Substitutions in an antibody Fv modelled against a GNAT family acetyltransferase

The surface covered by the starting Fv spanned two helical stretches of the target, a GNAT family acetyltransferase from Bacillota, along with neighbouring loops and strands. VH lay mainly over the helices, while VL reached from the end of the second helix towards the strands. All structures and binding outcomes described here were predictions, with no experimental measurement behind them.

Target sequence: MEIYEVEKRTAQLLTSLLDIWEGSVRATHHFLSDAEIDRIREYVPQALTGVKHLIVAKNDRGEPVAFMGTDLDEQGDPYPLLYMKLM

Starting Fv: VH: QVQLVQSGAEVKKPGSSVKVSCKASGGTSELYVVGWVRQAPGQGLEWVGSVLPEFRSTNYARKFQGRVTITADKSSNIAYMELTSLRFEDTAVYYCARNDLDDSDGSSGNNLHAFDVWGQGTTVTVSS VL: QSALTQPPSASGSPGQSVTISCTGTYNDIGNSDYVSWYQQHAGKVPKLMIFEVSKRPSGVPDRFSGSKSGNTASLTVSGLQAEDEADYYCSSGPRSTIPLVFGGGTKLTVL

Backbone model:
Amino acid sequence: MEIYEVEKRTAQLLTSLLDIWEGSVRATHHFLSDAEIDRIREYVPQALTGVKHLIVAKNDRGEPVAFMGTDLDEQGDPYPLLYMKLM
Amino acid sequence: QVQLVQSGAEVKKPGSSVKVSCKASGGTSELYVVGWVRQAPGQGLEWVGSVLPEFRSTNYARKFQGRVTITADKSSNIAYMELTSLRFEDTAVYYCARNDLDDSDGSSGNNLHAFDVWGQGTTVTVSS
Amino acid sequence: QSALTQPPSASGSPGQSVTISCTGTYNDIGNSDYVSWYQQHAGKVPKLMIFEVSKRPSGVPDRFSGSKSGNTASLTVSGLQAEDEADYYCSSGPRSTIPLVFGGGTKLTVL
Repeated sequence: MEIYEVEKRTAQLLTSLLDIWEGSVRATHHFLSDAEIDRIREYVPQALTGVKHLIVAKNDRGEPVAFMGTDLDEQGDPYPLLYMKLM
Repeated sequence: QVQLVQSGAEVKKPGSSVKVSCKASGGTSELYVVGWVRQAPGQGLEWVGSVLPEFRSTNYARKFQGRVTITADKSSNIAYMELTSLRFEDTAVYYCARNDLDDSDGSSGNNLHAFDVWGQGTTVTVSS
Repeated sequence: QSALTQPPSASGSPGQSVTISCTGTYNDIGNSDYVSWYQQHAGKVPKLMIFEVSKRPSGVPDRFSGSKSGNTASLTVSGLQAEDEADYYCSSGPRSTIPLVFGGGTKLTVL
């Protein structure tokens, strides 16, 4: 498994990460209603596109299996905006 | 060399709706943002909202939430902004603007907030 | 949303330098890499002059420069020319999911 920070975000990469997000959140975030998940899904592509740091883990076949997006809070400290892994 | 051409001027009554179109030509990027920015007479620029057409993902300014809908049709390369429940204060020139994210010359590949190509503007006049 | 504060006007003589400020919050400016500047001549559409604080699009002269210190971004126009007379707007989008905001605009007069 290799972990790297994305230098260029492409439609292909973001589509793969969106699929990981949706599969993971529906499998593991049962405290969110379907309506809440659907609302979050509407903005996830913007977050994946625009988050300051996008870190991806890929398997030995080069396929993305997890990601984390981070940004800064009001104090300038890093916090995860998005975190998902393929289950 | 993306060019953006908007639909023509509209005169609307208060309480009605307007839908402005923005057609792109010459672009080949699959990842781009289209923003809508308005300018009332003698006033500054005001962001209305944006869309990522690849994902149909939208974001709206808080003051327009609930009254604005921004859509895009990738097959026709047309984006739309619809504003409902029009008020006199909505009288403005409405611009569409665009930034291509996957063909950046520099580091604009994740910049949803810079618009380097602008449409000619569509004047919307709300009058009784 | 947070407003970005610009001086309403600025002026300079040909050949001089003029700096236009754009002040916001930490979230809008201090922590943002996505500060932009737009030039708008009377009756024309806006033109992007600076993006990502200090970068120039192709075709924008290098006498236009941008910088940021703390919660204030600055546009500097050096070697001022008559054609630089226009309205200038800063903008920022501090995060992918936070709305874009514009400054109120600065009318630059070339004396």

Residues are numbered sequentially along each chain, without an antibody numbering scheme. Binder residues are marked VH or VL, and unmarked residues belong to the target. Each step was built on, and compared with, the best design up to that point, called the parent.

Step 1. VH N59H in CDR-H2 was combined with VH N110S in CDR-H3, and predicted affinity fell. In the parent, VH N59 had only grazed target Q46, while VH N110 had rested against R9. The variant could not be placed reliably on the target, so its contacts offered no explanation, and neither substitution could be singled out.

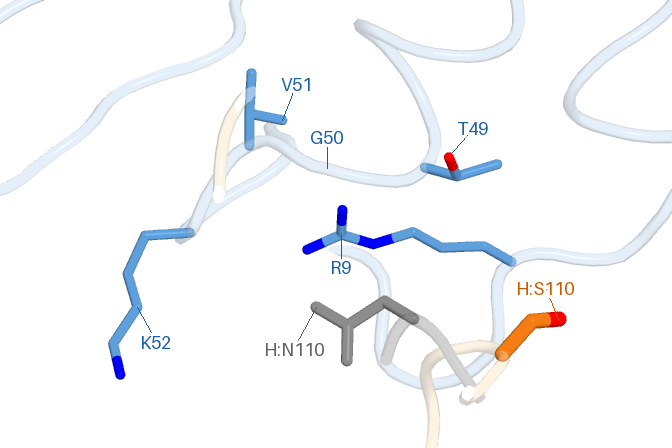
VH N110S near target R9, G50 and V51, with the old side chain in gray, the new one in orange and target residues in blue. Here and below, any dashes link polar atoms that lie close in one sampled model; the description keeps to bonds found in a majority of the models.

Step 2. VL S96E, in CDR-L3, left computed binding essentially unchanged. Serine had touched target G50, whereas the longer glutamate also reached A47 and V51, and the VH S57 backbone gained a hydrogen bond to Q46. The carboxylate found no charged partner, which may be why the wider contact brought no benefit. The parent was retained.

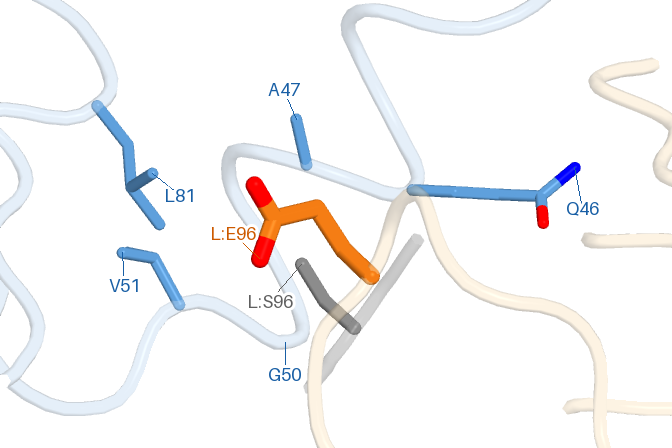
VL S96E beside target A47, G50 and V51.

Step 3. With VH S57I in CDR-H2, predicted affinity fell sharply. The serine had sat against target P45 and formed hydrogen bonds with Q46 and the E42 backbone. No dependable pose emerged for the variant. Isoleucine lacks a hydroxyl and adds branched bulk, both probably unsuitable so close to the helix.

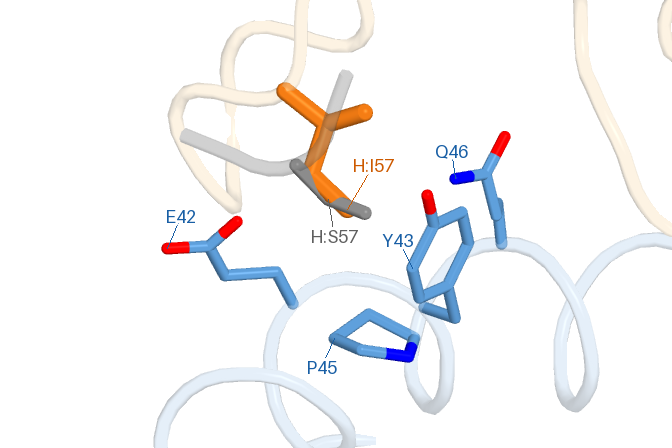
VH S57I with target E42, P45 and Q46.

Step 4. VH L52Y in CDR-H2 and VH L112I in CDR-H3 together kept predicted affinity about level, and were not carried forward. The tyrosine turned marginal contacts into packing against target P45 and Q46 and a hydrogen bond to T49. The isoleucine met Q46 instead of T49 and G50. Nearby, VH N59 gained a hydrogen bond to Q46 as VH S57 lost one, so gains and losses may have cancelled.

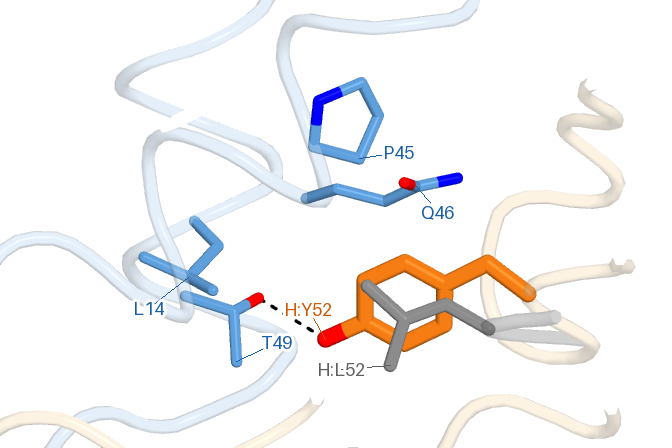
VH L52Y facing target P45, Q46 and T49.

Step 5. After VH E30W in CDR-H1 and VH N59F in CDR-H2, computed binding went down steeply. The original polar residues had made only glancing contact with target A11 and Q46, respectively, and the variant had no credible placement. Large aromatic rings may have crowded one or both sites.

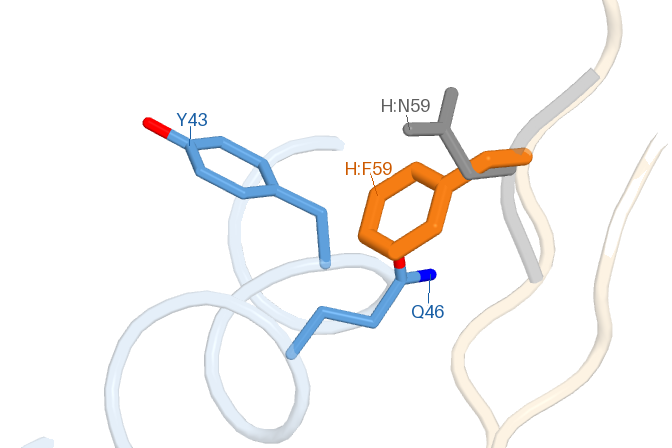
VH N59F near target Y43 and Q46, with the variant laid onto the parent's pose.

Step 6. VH A114R was introduced in CDR-H3, and predicted affinity rose. Neither alanine nor arginine held a steady contact with the target. Elsewhere, VH N110 gained packing against G50 and VH F55 lost contact with L18. An indirect effect on the loop's shape was possible, but the contacts did not establish a cause. This variant became the parent.

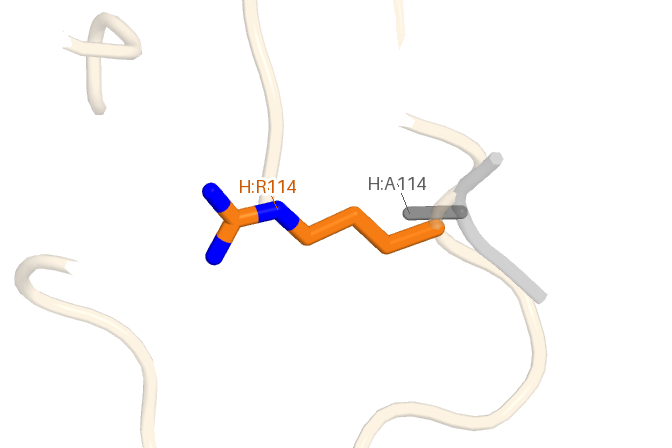
VH A114R, with no target residue close enough to be drawn.

Step 7. Pairing VH L31V in CDR-H1 with VH S57Q in CDR-H2 made predicted affinity fall by a wide margin. The leucine had lain against target L14, and the serine had hydrogen-bonded to the E42 backbone while touching P45 and Q46. The variant's binding mode was uncertain. Poor tolerance of a larger residue at VH 57 would agree with step 3, although the shorter valine could also have contributed.

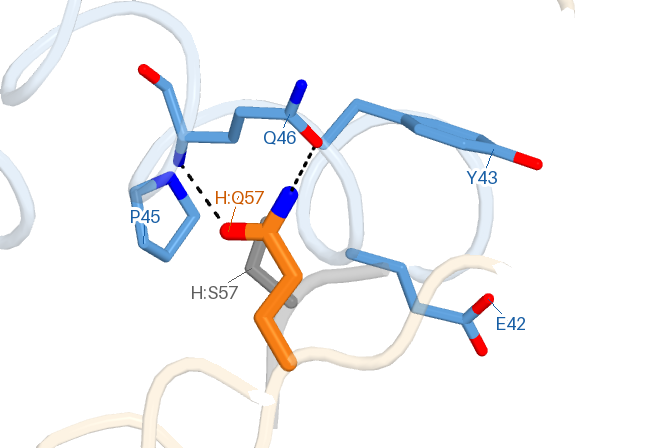
VH S57Q alongside target E42, P45 and Q46.

Step 8. With VH E30D in CDR-H1 and VH F55P in CDR-H2, computed binding went up. Where glutamate had scarcely reached target A11, aspartate settled against T10 and A11 and hydrogen-bonded to the A11 backbone. Proline kept the phenylalanine's contacts with L14 and P45, exchanging T15 for A11. VH R56 gained a salt bridge to E42, VH S57 a hydrogen bond to the Q46 backbone, and VH L31 contact with R9, although VH L52 left Q46 and VH E54 left A11. The smaller side chains perhaps let both loops sit closer. Both substitutions entered the parent, their separate contributions unresolved.

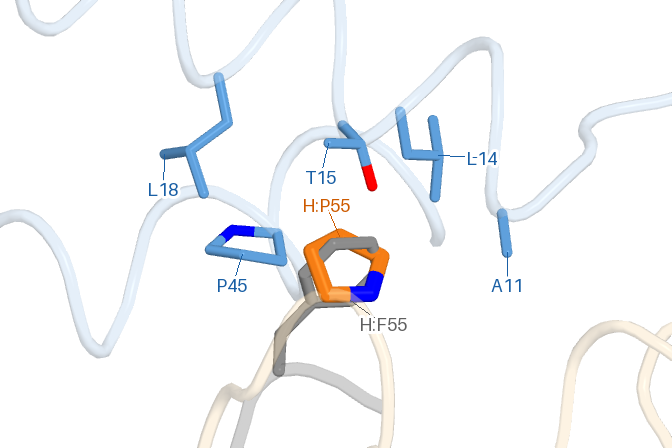
VH F55P among target A11, L14, T15, L18 and P45.

Step 9. VH L52I and VH P55V, both in CDR-H2, sent computed binding far down. Isoleucine contacted target Q46 and T49 in place of P45, while valine kept P45 but lost the proline's reach to A11 and L14. The VH R56 salt bridge and the VH S57 bond to the Q46 backbone disappeared, and a new salt bridge between VH D103 and K8 did not compensate. Either beta-branched residue might have displaced the loop.

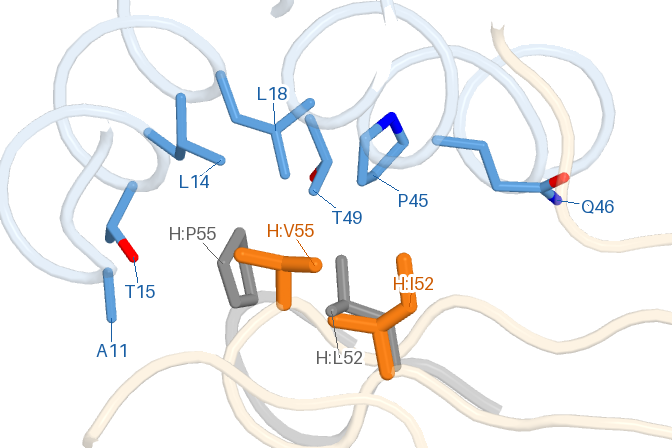
VH P55V and VH L52I with target A11, L14, P45, Q46 and T49.

Step 10. CDR-H1 received VH D30K and VH L31Y, and predicted affinity fell greatly. Lysine merely brushed target A11, giving up the aspartate's hydrogen bond and its contact with T10. Tyrosine retained R9, A11 and L14 but likewise lost T10. The VH T58 backbone also released E42, suggesting that added bulk or the reversed charge disturbed the fit beyond this loop.

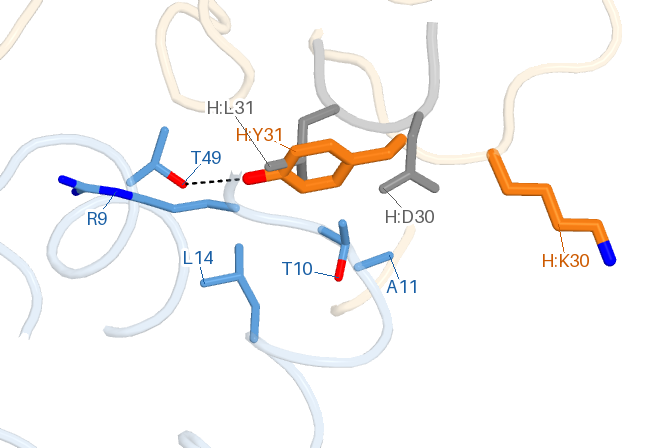
VH L31Y and VH D30K near target R9, T10, A11 and L14.

Step 11. When VH P55K in CDR-H2 was paired with VL S96N in CDR-L3, computed binding went down sharply. Proline had occupied the nonpolar patch of target A11, L14 and P45, and serine had touched G50 and V51. The variant yielded no trustworthy pose. A flexible, charged lysine seemed ill suited to that patch, but its effect was not isolated.

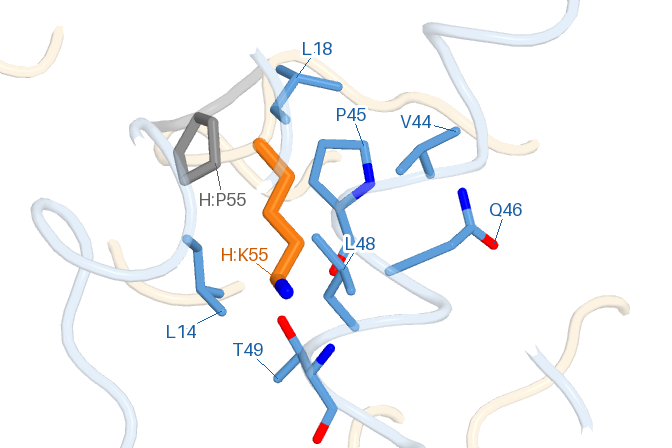
VH P55K near target L14, L18 and P45, with the variant superimposed on the parent's pose.

Step 12. VH P55F restored the original CDR-H2 residue alongside VH N110Y in CDR-H3, and predicted affinity fell steeply. Phenylalanine covered target L14, T15, L18 and P45 and made a backbone hydrogen bond to R41, but left A11. Tyrosine exchanged the asparagine's G50 and V51 contacts for L14, T49 and a main-chain hydrogen bond with R9. Several gains from step 8 vanished, including the E42 salt bridge. The aromatic residues appeared to make their contacts at their neighbours' expense.

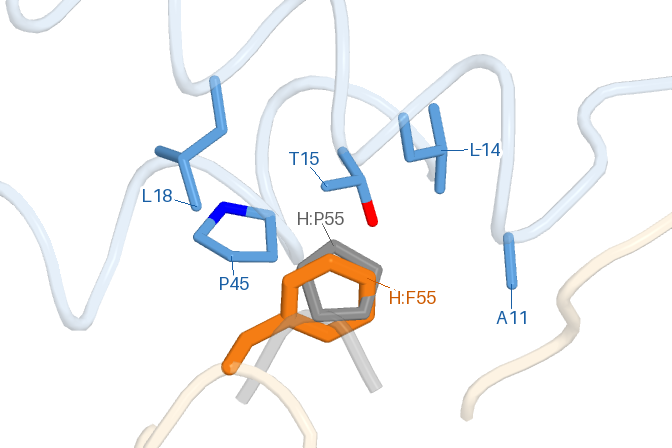
VH P55F beside target A11, L14, T15, L18 and P45.

Step 13. VL I29L, in CDR-L1, made no appreciable difference to computed binding. Neither isomer engaged the target steadily, consistent with a conservative change outside the contact surface. VH T58 gained a main-chain hydrogen bond with E42, while the VL I98 backbone lost one to Q46. The parent was kept.

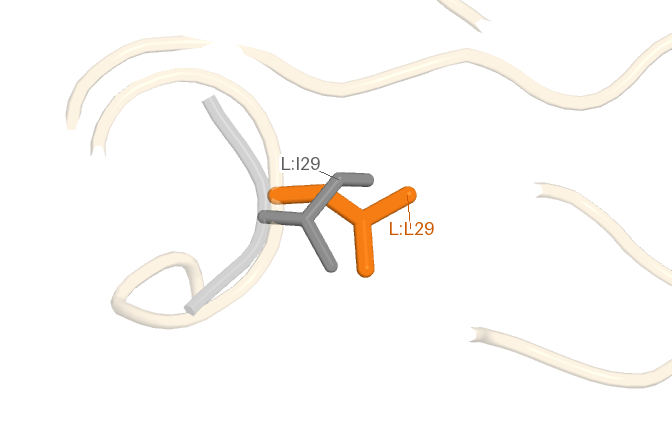
VL I29L, with no target residue near enough to appear.

Step 14. The single substitution VH L52E in CDR-H2 caused a large fall in predicted affinity. Leucine had leaned on target P45, whereas the glutamate variant could not be positioned with confidence. Burying a carboxylate beside a nonpolar proline ring probably cost hydration without supplying a charged partner. The uncharged tyrosine of step 4 had been tolerated here, albeit in an earlier parent and with a second substitution.

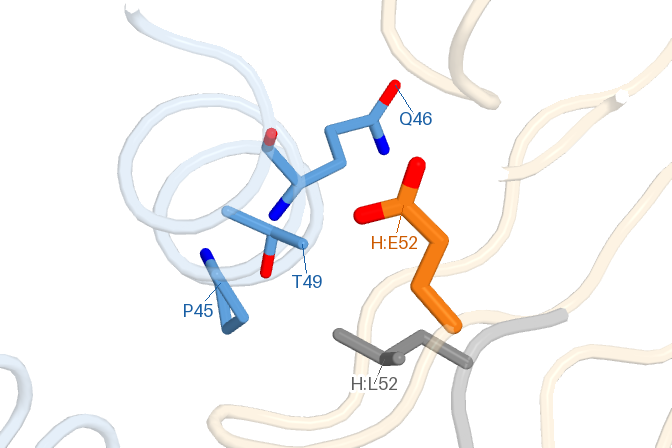
VH L52E near target P45, Q46 and T49, with the variant overlaid on the parent's pose.

Step 15. Following VH R56T and VH T58N in CDR-H2, computed binding went down. Arginine's salt bridge with target E42 gave way to faint threonine contacts with E42 and P45. At VH 58, asparagine preserved the backbone hydrogen bond to Q46 but neither bond to E42. Releasing this glutamate from both positions was a plausible cause, though VH N110 also lost its hold on G50 and V51.

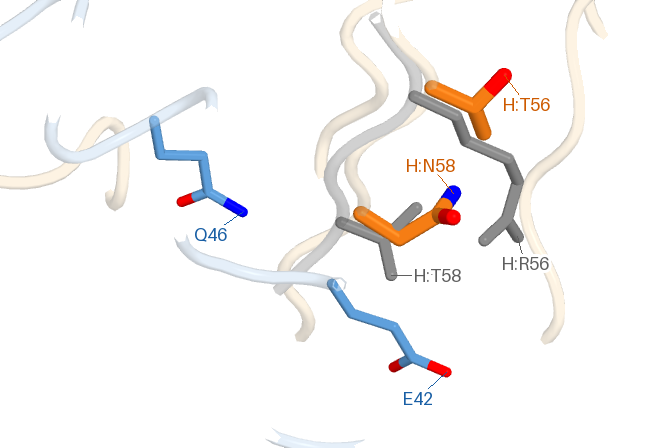
VH T58N and VH R56T opposite target E42 and Q46.

Step 16. VH S57N was made alone in CDR-H2, and predicted affinity fell heavily. Asparagine still touched target P45 and bonded to the E42 backbone, but lacked the serine's hydrogen bonds to Q46. The adjacent VH R56 salt bridge and VH T58 backbone bond to E42 were also lost. Together with steps 3 and 7, this suggested that polarity was insufficient and that the position needed serine's small size.

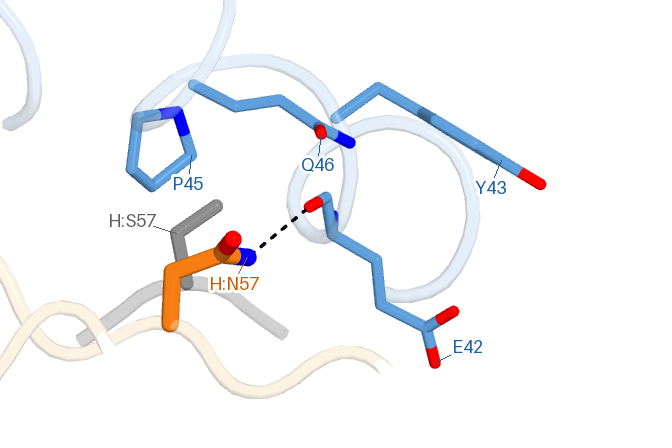
VH S57N next to target E42, P45 and Q46.

Step 17. With VL Y26H in CDR-L1 and VL P99H in CDR-L3, predicted affinity rose. At VL 26, the tyrosine's packing against target E74 was replaced by a hydrogen bond, which an imidazole can readily donate to a carboxylate. VL P99 had skimmed Q46, and its replacement made no lasting contact. VH E54 regained A11, while VH L112 lost Q46 and VL S96 lost V51. The new bond may have helped, but an indirect effect of VL P99H could not be excluded. Both were kept.

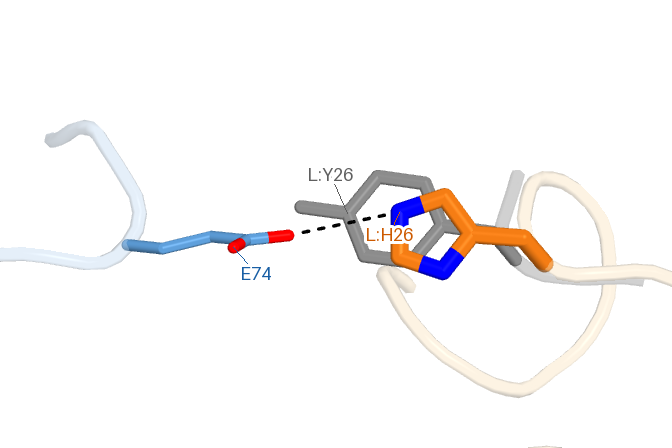
VL Y26H beside target E74.

The design from step 17 was the best overall, with predicted affinity far above that of the starting Fv. It carried VH E30D, VH F55P, VH A114R, VL Y26H and VL P99H, and its interface was modelled with confidence.

Final Fv: VH: QVQLVQSGAEVKKPGSSVKVSCKASGGTSDLYVVGWVRQAPGQGLEWVGSVLPEPRSTNYARKFQGRVTITADKSSNIAYMELTSLRFEDTAVYYCARNDLDDSDGSSGNNLHRFDVWGQGTTVTVSS VL: QSALTQPPSASGSPGQSVTISCTGTHNDIGNSDYVSWYQQHAGKVPKLMIFEVSKRPSGVPDRFSGSKSGNTASLTVSGLQAEDEADYYCSSGPRSTIHLVFGGGTKLTVL

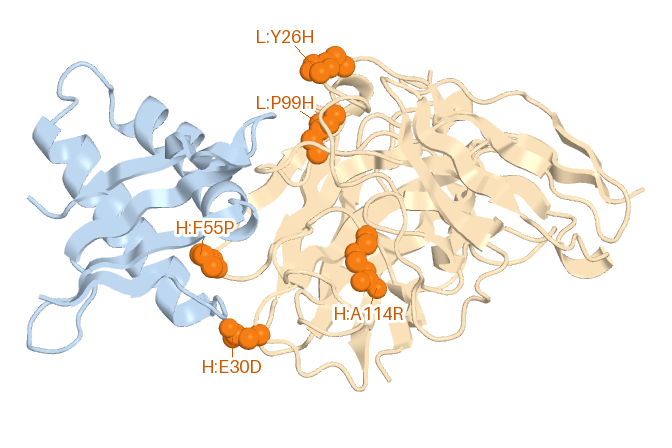
The whole final complex, with the target in pale blue, the binder in pale orange and side chains that differ from the start as orange spheres.

The predictions favored an interface centred on CDR-H2 against target E42, P45 and Q46. The clearest preferences, supported by single substitutions, were for a small hydrogen-bonding serine at VH 57 and for nonpolar leucine over glutamate at VH 52. Paired substitutions supported a cationic VH R56 and a hydroxyl-bearing VH T58 facing E42, and a compact VH P55 between A11, L14 and P45. They also favored a short hydrogen-bond acceptor, VH D30, and an aliphatic VH L31 at the start of the first helix.

Around this core, the best model placed VH N110 and VH L112 along target T49 to V51, with VL H26 and VL R95 meeting the acidic E74 and D71, respectively. VH R114 improved computed binding without steady contact. The predictions disfavored enlarging VH 57, placing an acid at VH 52, giving up the bonds to E42, and combinations that put bulky residues at VH 30, VH 55 or VH 59. Extra contacts elsewhere did not rescue designs in which the CDR-H2 network had loosened.